# Designing a minibinder for a DUF3284 protein

The target is a DUF3284 domain-containing protein from Bacillota, possibly a single domain of the full protein. Its binding site spans strands, helices and loops, with hydrophobic and charged side chains intermingled.

Target sequence: MKVRQHLQVSAEAFFAEIMTSICADIQKETKKKVRMAILEKGYSYTKRLPKRSTKNAEVIVKVLDCIPNRRYCASFTSQMDITIVSYDIEVMDAGTIAVTYEENYQLKDAYQLKHRFFRDTLLAKDAQKRGIKLLKHIEHCIIKQQKAGAV

The binder has 90 residues and meets this site mainly through its second and third helices.

Starting design: MSEKEELEKKKEEIIRQLEELIEALVEFIEKAEEEGGINEELKKEGEILLERAEFVKEEAESAPVLHIPDYVRPMRALDHLKVEVAFLLS

A model of the two together, with the target as the first chain:
Amino acid sequence: MKVRQHLQVSAEAFFAEIMTSICADIQKETKKKVRMAILEKGYSYTKRLPKRSTKNAEVIVKVLDCIPNRRYCASFTSQMDITIVSYDIEVMDAGTIAVTYEENYQLKDAYQLKHRFFRDTLLAKDAQKRGIKLLKHIEHCIIKQQKAGAV
Amino acid sequence: MSEKEELEKKKEEIIRQLEELIEALVEFIEKAEEEGGINEELKKEGEILLERAEFVKEEAESAPVLHIPDYVRPMRALDHLKVEVAFLLS
Repeated sequence: MKVRQHLQVSAEAFFAEIMTSICADIQKETKKKVRMAILEKGYSYTKRLPKRSTKNAEVIVKVLDCIPNRRYCASFTSQMDITIVSYDIEVMDAGTIAVTYEENYQLKDAYQLKHRFFRDTLLAKDAQKRGIKLLKHIEHCIIKQQKAGAV
Repeated sequence: MSEKEELEKKKEEIIRQLEELIEALVEFIEKAEEEGGINEELKKEGEILLERAEFVKEEAESAPVLHIPDYVRPMRALDHLKVEVAFLLS
């Protein structure tokens, strides 16, 4: 799934919001405060899940690409699936960007139902709607922070 | 409604939908078990979907507030599960 939206925020503000969110997640999962500078290609951390049925349930998060104010790409790998997300930021004019959000989801072979017919088009449409909502949510958070900082 | 309250509401809705899928899958597996060996493949499919649903539910429950990493992955997994469970139960 891939969506492109025009947002009324700067590239720097958009990228900083993503980096802040990721650093908060790393601190939650690892108990270590990290600086945004550590978020470069190859950085990895593990999300450990509480367990009721299996031990060591985890999601491995890996930074695949990180180009300041231009691109962020990460993978999320669990025992059952792999998710890859990316943000590509293009400056349009003063205070306006175009963001391309891409999300790819794959089940590992052991979790696929091999005789099932599956229609990707319905899933793509729902994922596009959520991608648009995600980008607008990030825009809203940035605008709200800017207003709260204005005196 | 605050931004934190909106995100908590989204988390609760994801968990509620997963609980509905899990309940339906447990009932399906029990029924397949009662019917015997011919339904063993369908029971196995139900067990695979149940394991996936429980994993996603635990992932969503562990998230304190929906950050970009906490929100995106559970929602995508839930989309797939809803379609696959619907096909299994049809």

The structures and effects on binding described here are a prediction model's presumably sensible guesses, and none has been measured. Each variant is built on the best design so far and compared with it. Edits always refer to binder residues.

## 1. E45D and F87L

What happens when a side chain shrinks in each of helices 2 and 3? Predicted affinity holds steady, and neither edit is kept. D45 still touches target L113 but loses glutamate's hydrogen bond to H115 and salt bridge with R116. L87 trades phenylalanine's packing against target R116 for a backbone hydrogen bond. The lost contacts may be dispensable, though the edits could offset each other.

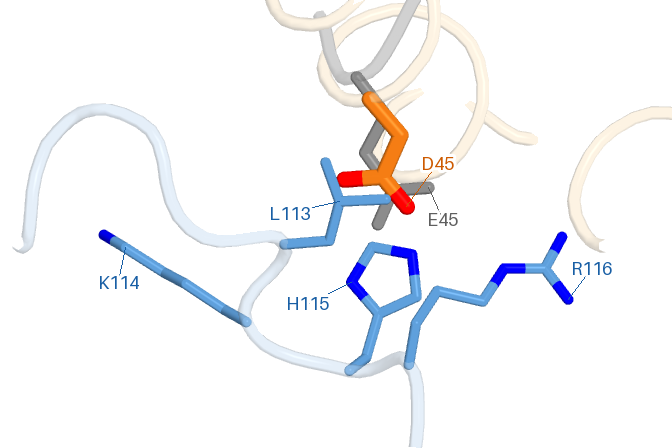
E45D near target L113, H115 and R116, with the old side chain gray, the new one orange and target residues blue. Only one of the repeated predictions is pictured each time, with dashes for its possible hydrogen bonds; the description keeps to bonds found in a majority of the models.

## 2. E3R

Does reversing a charge in helix 1 matter? Predicted affinity barely moves, so E3 stays. The glutamate rests against target H137, whereas arginine forms a salt bridge with target E17 and touches C141. A new ion pair need not help, perhaps because water competes for charges near the end of a chain.

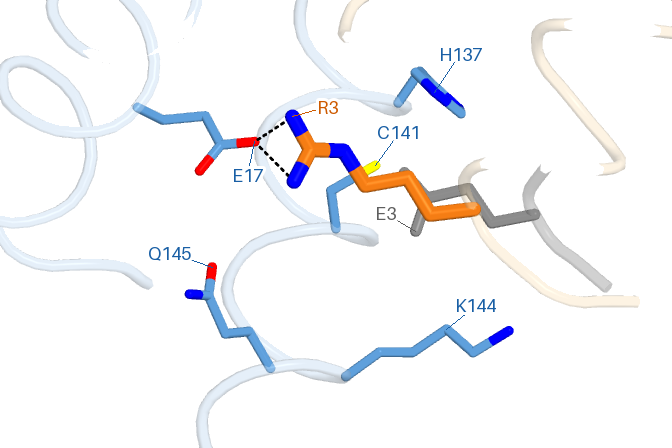
E3R with target E17, H137 and C141.

## 3. E51Y

How does an aromatic ring fare in place of this helix 2 glutamate? The variant is set aside with predicted affinity about unchanged. Tyrosine retains the hydrogen bond to target Q79 and the packing on Y111, touches T54, and gives up the hydrogen bond to Y111. The exchange looks roughly even.

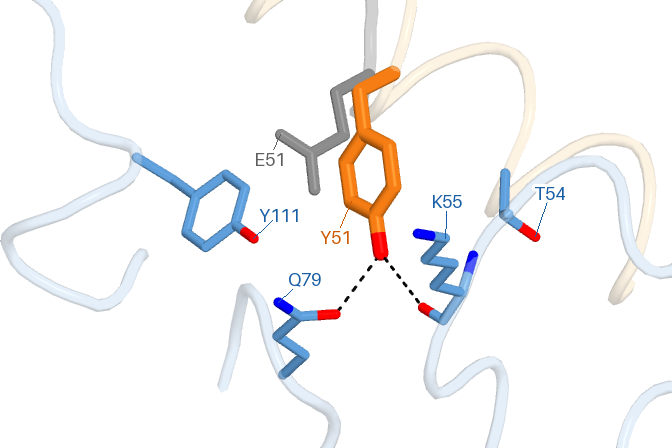
E51Y among target T54, Q79 and Y111.

## 4. R73N and E84M

What follows from removing two charges in helix 3? Predicted affinity falls sharply, and both edits are dropped. R73 lies against target F76 and pairs with D81, while the shorter, neutral asparagine only grazes F76. M84 contacts target L107 and L113 instead of F118, and binder I48, E51 and R52 lose packing on target L113 or Y111. Either edit could be responsible.

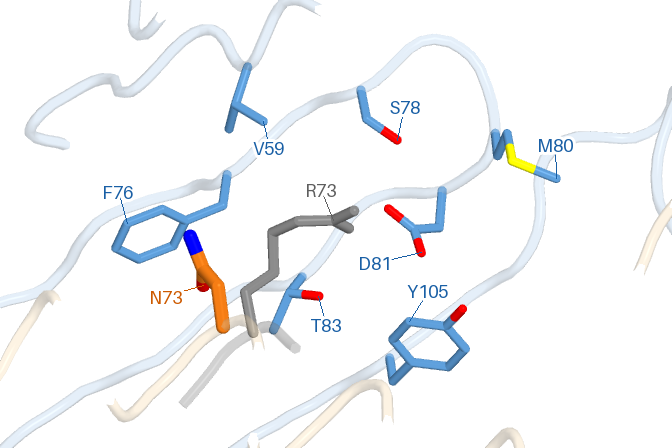
R73N beside target F76, D81 and T83.

## 5. V72Y and A77D

What if helix 3 gains a ring and an acid? Predicted affinity stays level, and the starting design remains the best design so far. V72 hardly reaches the target, whereas tyrosine packs against target K133, L134 and H137. D77 loses alanine's contact with target Y105 and sits near the like-charged D81, whose salt bridge with binder R73 disappears. Better packing may be cancelling poorer electrostatics.

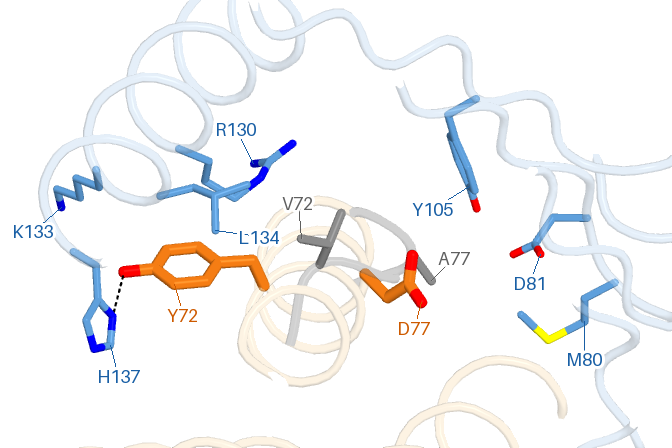
V72Y and A77D with target D81, Y105, K133, L134 and H137.

## 6. D79Q

What does swapping this helix 3 acid for an amide do? It makes no real difference to predicted affinity, so D79 stays. The salt bridge with target R130 becomes a hydrogen bond, suggesting that a neutral polar partner can serve this arginine about as well.

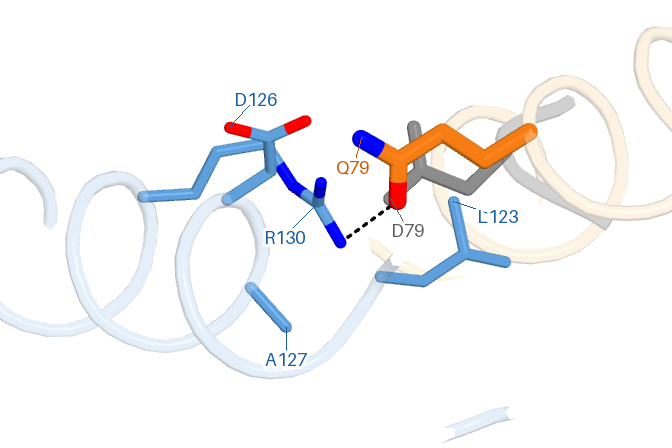
D79Q near target D126 and R130.

## 7. E58I and H80V

How do branched hydrophobic residues fare in helices 2 and 3? Predicted affinity rises, making this the best design so far. E58 touches target K51 and hydrogen-bonds to the backbone of target R52. Isoleucine instead packs against target L49, P50 and R52, plausibly a good match for the nonpolar leucine and proline. V80 keeps histidine's contacts with target Y105 and L123, though not F118, and puts no polar atoms against them. Both edits carry forward, with the credit undivided.

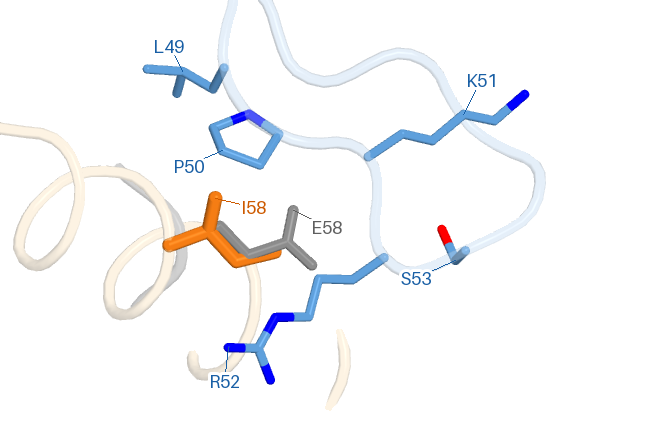
E58I against target L49, P50, K51 and R52.

## 8. I68L and E84F

What comes of a leucine early in helix 3 and a phenylalanine late in it? There is a large fall in predicted affinity, and the pair is discarded. L68 adds target H137 to isoleucine's contacts with L134 and I138. E84 only brushes target L107 and L113, while phenylalanine packs against them and against R116 and F118.

More contact evidently need not help. As in the variant carrying E84M, binder I48 loses target L113, so a large hydrophobic residue at 84 may disturb helix 2. Neither variant isolates that effect.

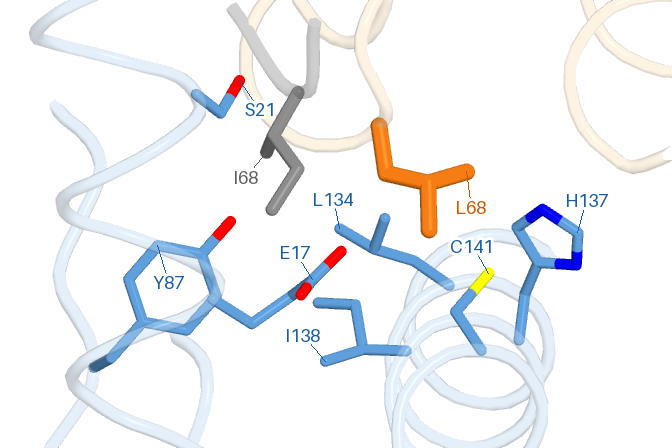
I68L with target L134, H137 and I138.

## 9. R52I and E59V

What if two charged residues in helix 2 become hydrophobic? Predicted affinity falls steeply, so neither edit survives. I52 keeps arginine's packing on target M80, L107 and Y111 but cannot reproduce its hydrogen bond to the Y111 backbone. V59, like glutamate, touches target L49. Binder E45 and I48 also lose target L113, hinting that the helix sits less well, though the blame cannot be assigned to one edit.

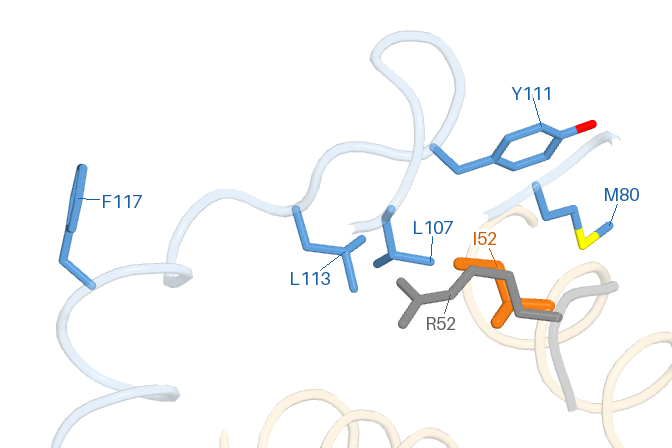
R52I among target M80, L107 and Y111.

## 10. S2A and A77L

What do an alanine near the N-terminus and a leucine in helix 3 bring? Predicted affinity falls, and the variant is left behind. Position 2 has no lasting target contact with either residue, and L77 packs on target Y105 just as alanine does. Elsewhere, binder R52 loses its hydrogen bond to the target Y111 backbone. Crowding by leucine is possible, but the contacts give no clear explanation.

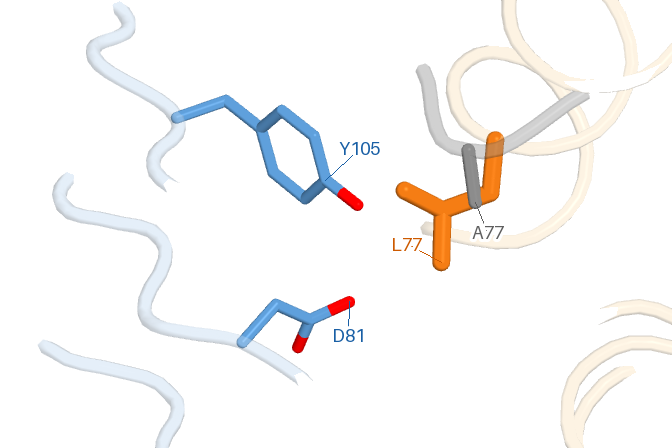
A77L beside target D81 and Y105.

## 11. R73E

What is the effect of turning this helix 3 arginine into an acid? It lowers predicted affinity, so R73 is retained. Glutamate still packs on target F76, but the salt bridge with target D81 gives way to two neighbouring negative charges. With only one edit made, the loss belongs to this position, and charge is a likely contributor.

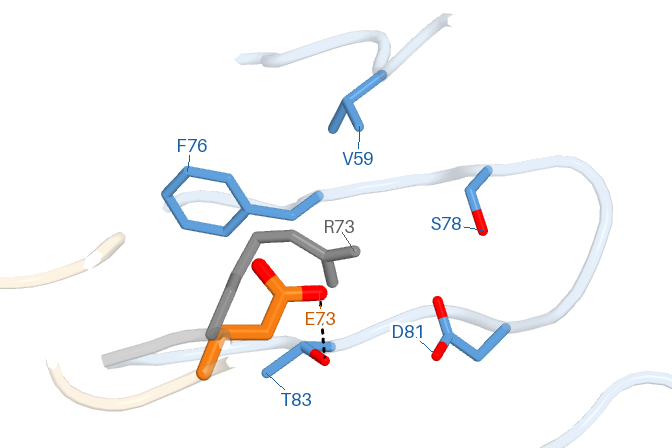
R73E facing target F76 and D81.

## 12. R76E

And the same reversal one turn further along? Predicted affinity falls, and the edit is not kept. R76 packs on target Y105 and forms a salt bridge with E103, despite lying near the positive R130. Glutamate gains a hydrogen bond to target T83 and touches R130, but loses Y105 and brings like charge to E103. Complementing E103 seems to matter more than avoiding R130.

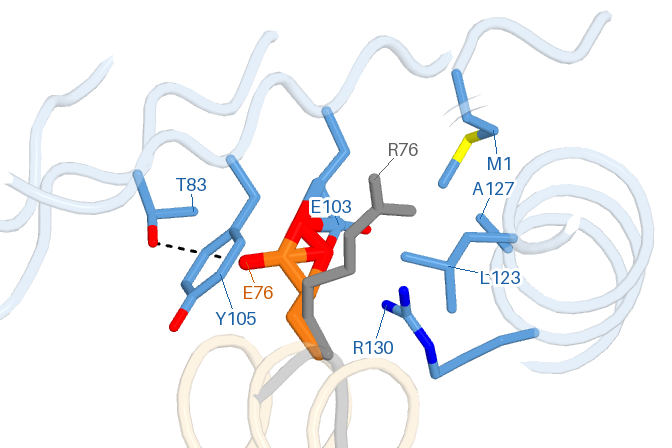
R76E with target T83, E103, Y105 and R130.

## 13. F55S and D70Y

What happens when helix 2 loses a ring and helix 3 gains one? This variant is passed over, as predicted affinity falls. F55 nestles among target L49, A57, V59, S78 and M80, of which serine reaches only M80. Y70 removes aspartate's like-charge pairing with target D25, packs on S21, I22 and D25, and hydrogen-bonds to the I22 backbone. Emptying the largely hydrophobic pocket around 55 is the likelier cost, though it is not tested alone.

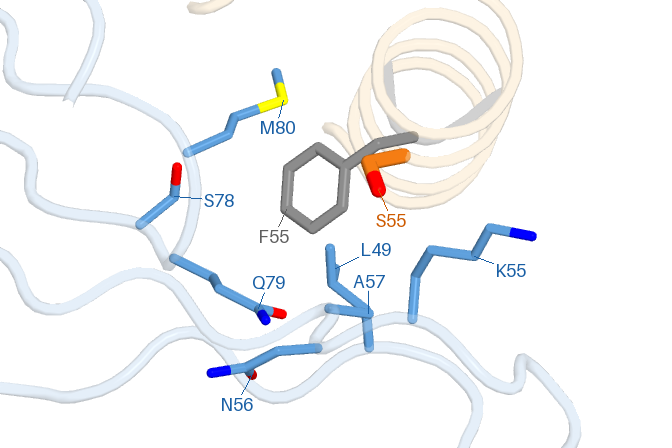
F55S near target L49, A57, S78 and M80.

## 14. I68P

What does proline do at the start of helix 3? Predicted affinity rises, and this becomes the best design so far. Isoleucine touches target L134 and I138, while proline sits against H137, I138 and C141. Next door, binder H67 gains a hydrogen bond to target E17, and binder P69 now touches target I138. Proline is well tolerated in a helix's first turn, and its rigid ring may settle this segment into a better fit.

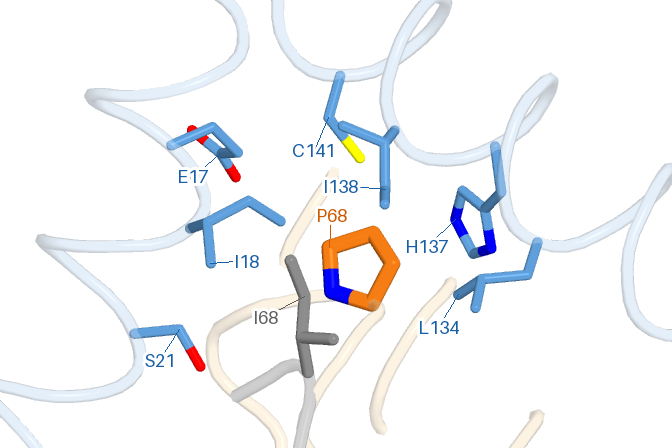
I68P with target E17, H137, I138 and C141.

## 15. R76N

How does a neutral amide compare with arginine at this helix 3 position? Predicted affinity falls a long way, and R76 stays. Asparagine hydrogen-bonds to target E103 and R130 and still touches Y105, but the salt bridge with E103 is gone. Since glutamate also does worse, arginine's positive charge and reach probably matter. The contacts do not explain why the neutral residue costs more than the acid.

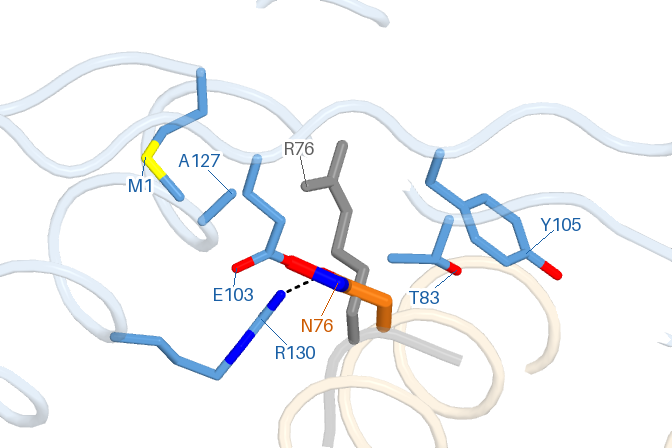
R76N between target E103, Y105 and R130.

## 16. R73T

What about a small polar residue at position 73 in helix 3? The result is a fall in predicted affinity, so the edit is discarded. In the best design so far, R73 packs on target F76 and T83, hydrogen-bonds to T83 and pairs with D81. Threonine merely skims F76 and T83. Together with the asparagine and glutamate variants, this suggests that the site favors a long, positive side chain.

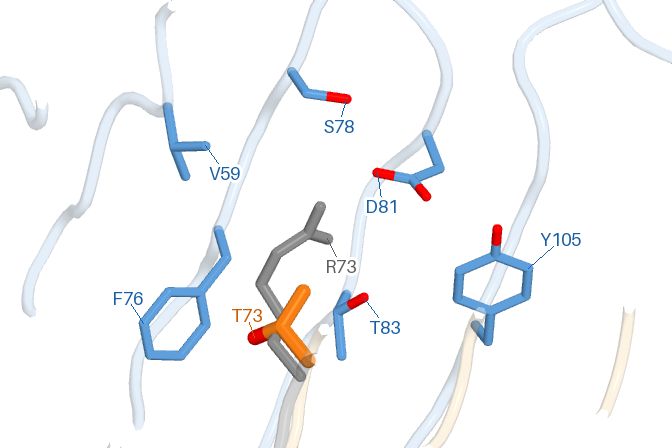
R73T near target F76, D81 and T83.

## 17. P69M and D79E

What do two longer side chains in helix 3 change? Predicted affinity rises, and both edits join the best design so far. P69 touches target I138, while flexible methionine also reaches I18 and Y87, apparently filling a hydrophobic recess. E79 preserves the salt bridge with target R130 and adds packing against it. Both changes make chemical sense, and their contributions cannot be separated.

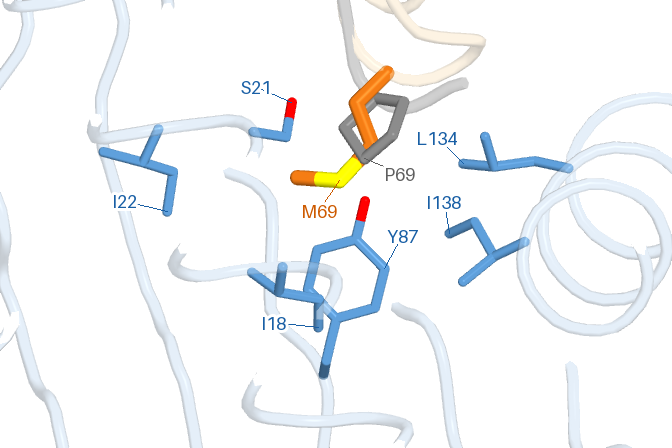
P69M among target I18, Y87 and I138.

## 18. E45I and P64A

What follows from an isoleucine in helix 2 and an alanine in the loop after it? Predicted affinity is essentially the same, and neither edit is adopted. I45 keeps the contact with target L113 but loses the salt bridge with R116, while A64 touches target K28 as proline does. As the variant carrying E45D also suggests, that salt bridge seems to contribute little.

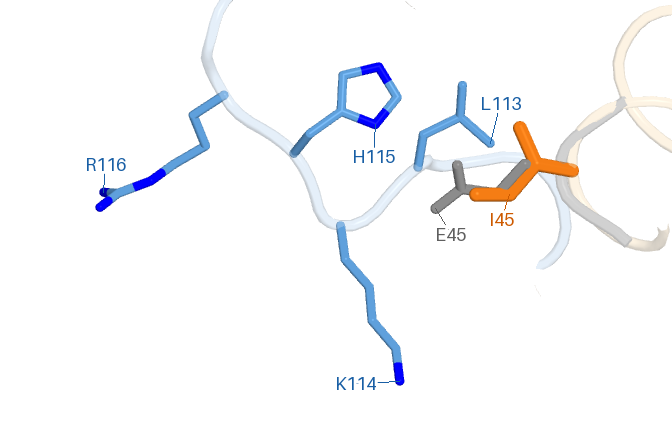
E45I beside target L113 and R116.

## What the target wants

The best design overall is variant 17, which carries E58I, H80V, I68P, P69M and D79E. Its predicted affinity is far above the starting design's, and its interface is modelled with confidence.

Final design: MSEKEELEKKKEEIIRQLEELIEALVEFIEKAEEEGGINEELKKEGEILLERAEFVKIEAESAPVLHPMDYVRPMRALEVLKVEVAFLLS

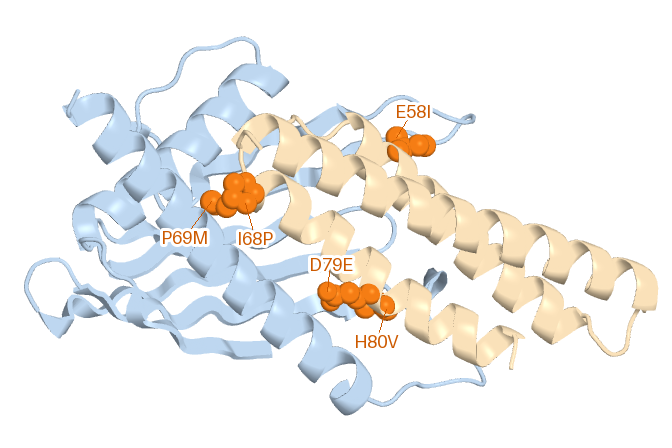
The final complex, with the target pale blue, the binder pale orange and side chains that differ from the start as orange spheres.

The predictions most clearly favor long, positive side chains at binder positions 73 and 76, where arginines meet target D81 and E103 and lie against F76 and Y105. They also favor proline at 68, beside target H137 and C141.

Evidence from paired edits points to hydrophobic residues at three patches: F55 and I58 around target L49, M69 near target I18, Y87 and I138, and V80 against target Y105 and L123. It also supports keeping binder R52, which both packs on and hydrogen-bonds to target Y111. Position 79 suits an acid or amide facing target R130, while 3, 45 and 51 appear tolerant.

The predictions argue against acidic or short polar residues at 73 and 76. More tentatively, they disfavor a small residue at 55, leucine at 77, large hydrophobic residues at 84, and replacing R52 and E59 together with hydrophobic ones. They favor packing that fits each patch while preserving the arginines' interactions, since extra contacts alone do not reliably raise predicted affinity.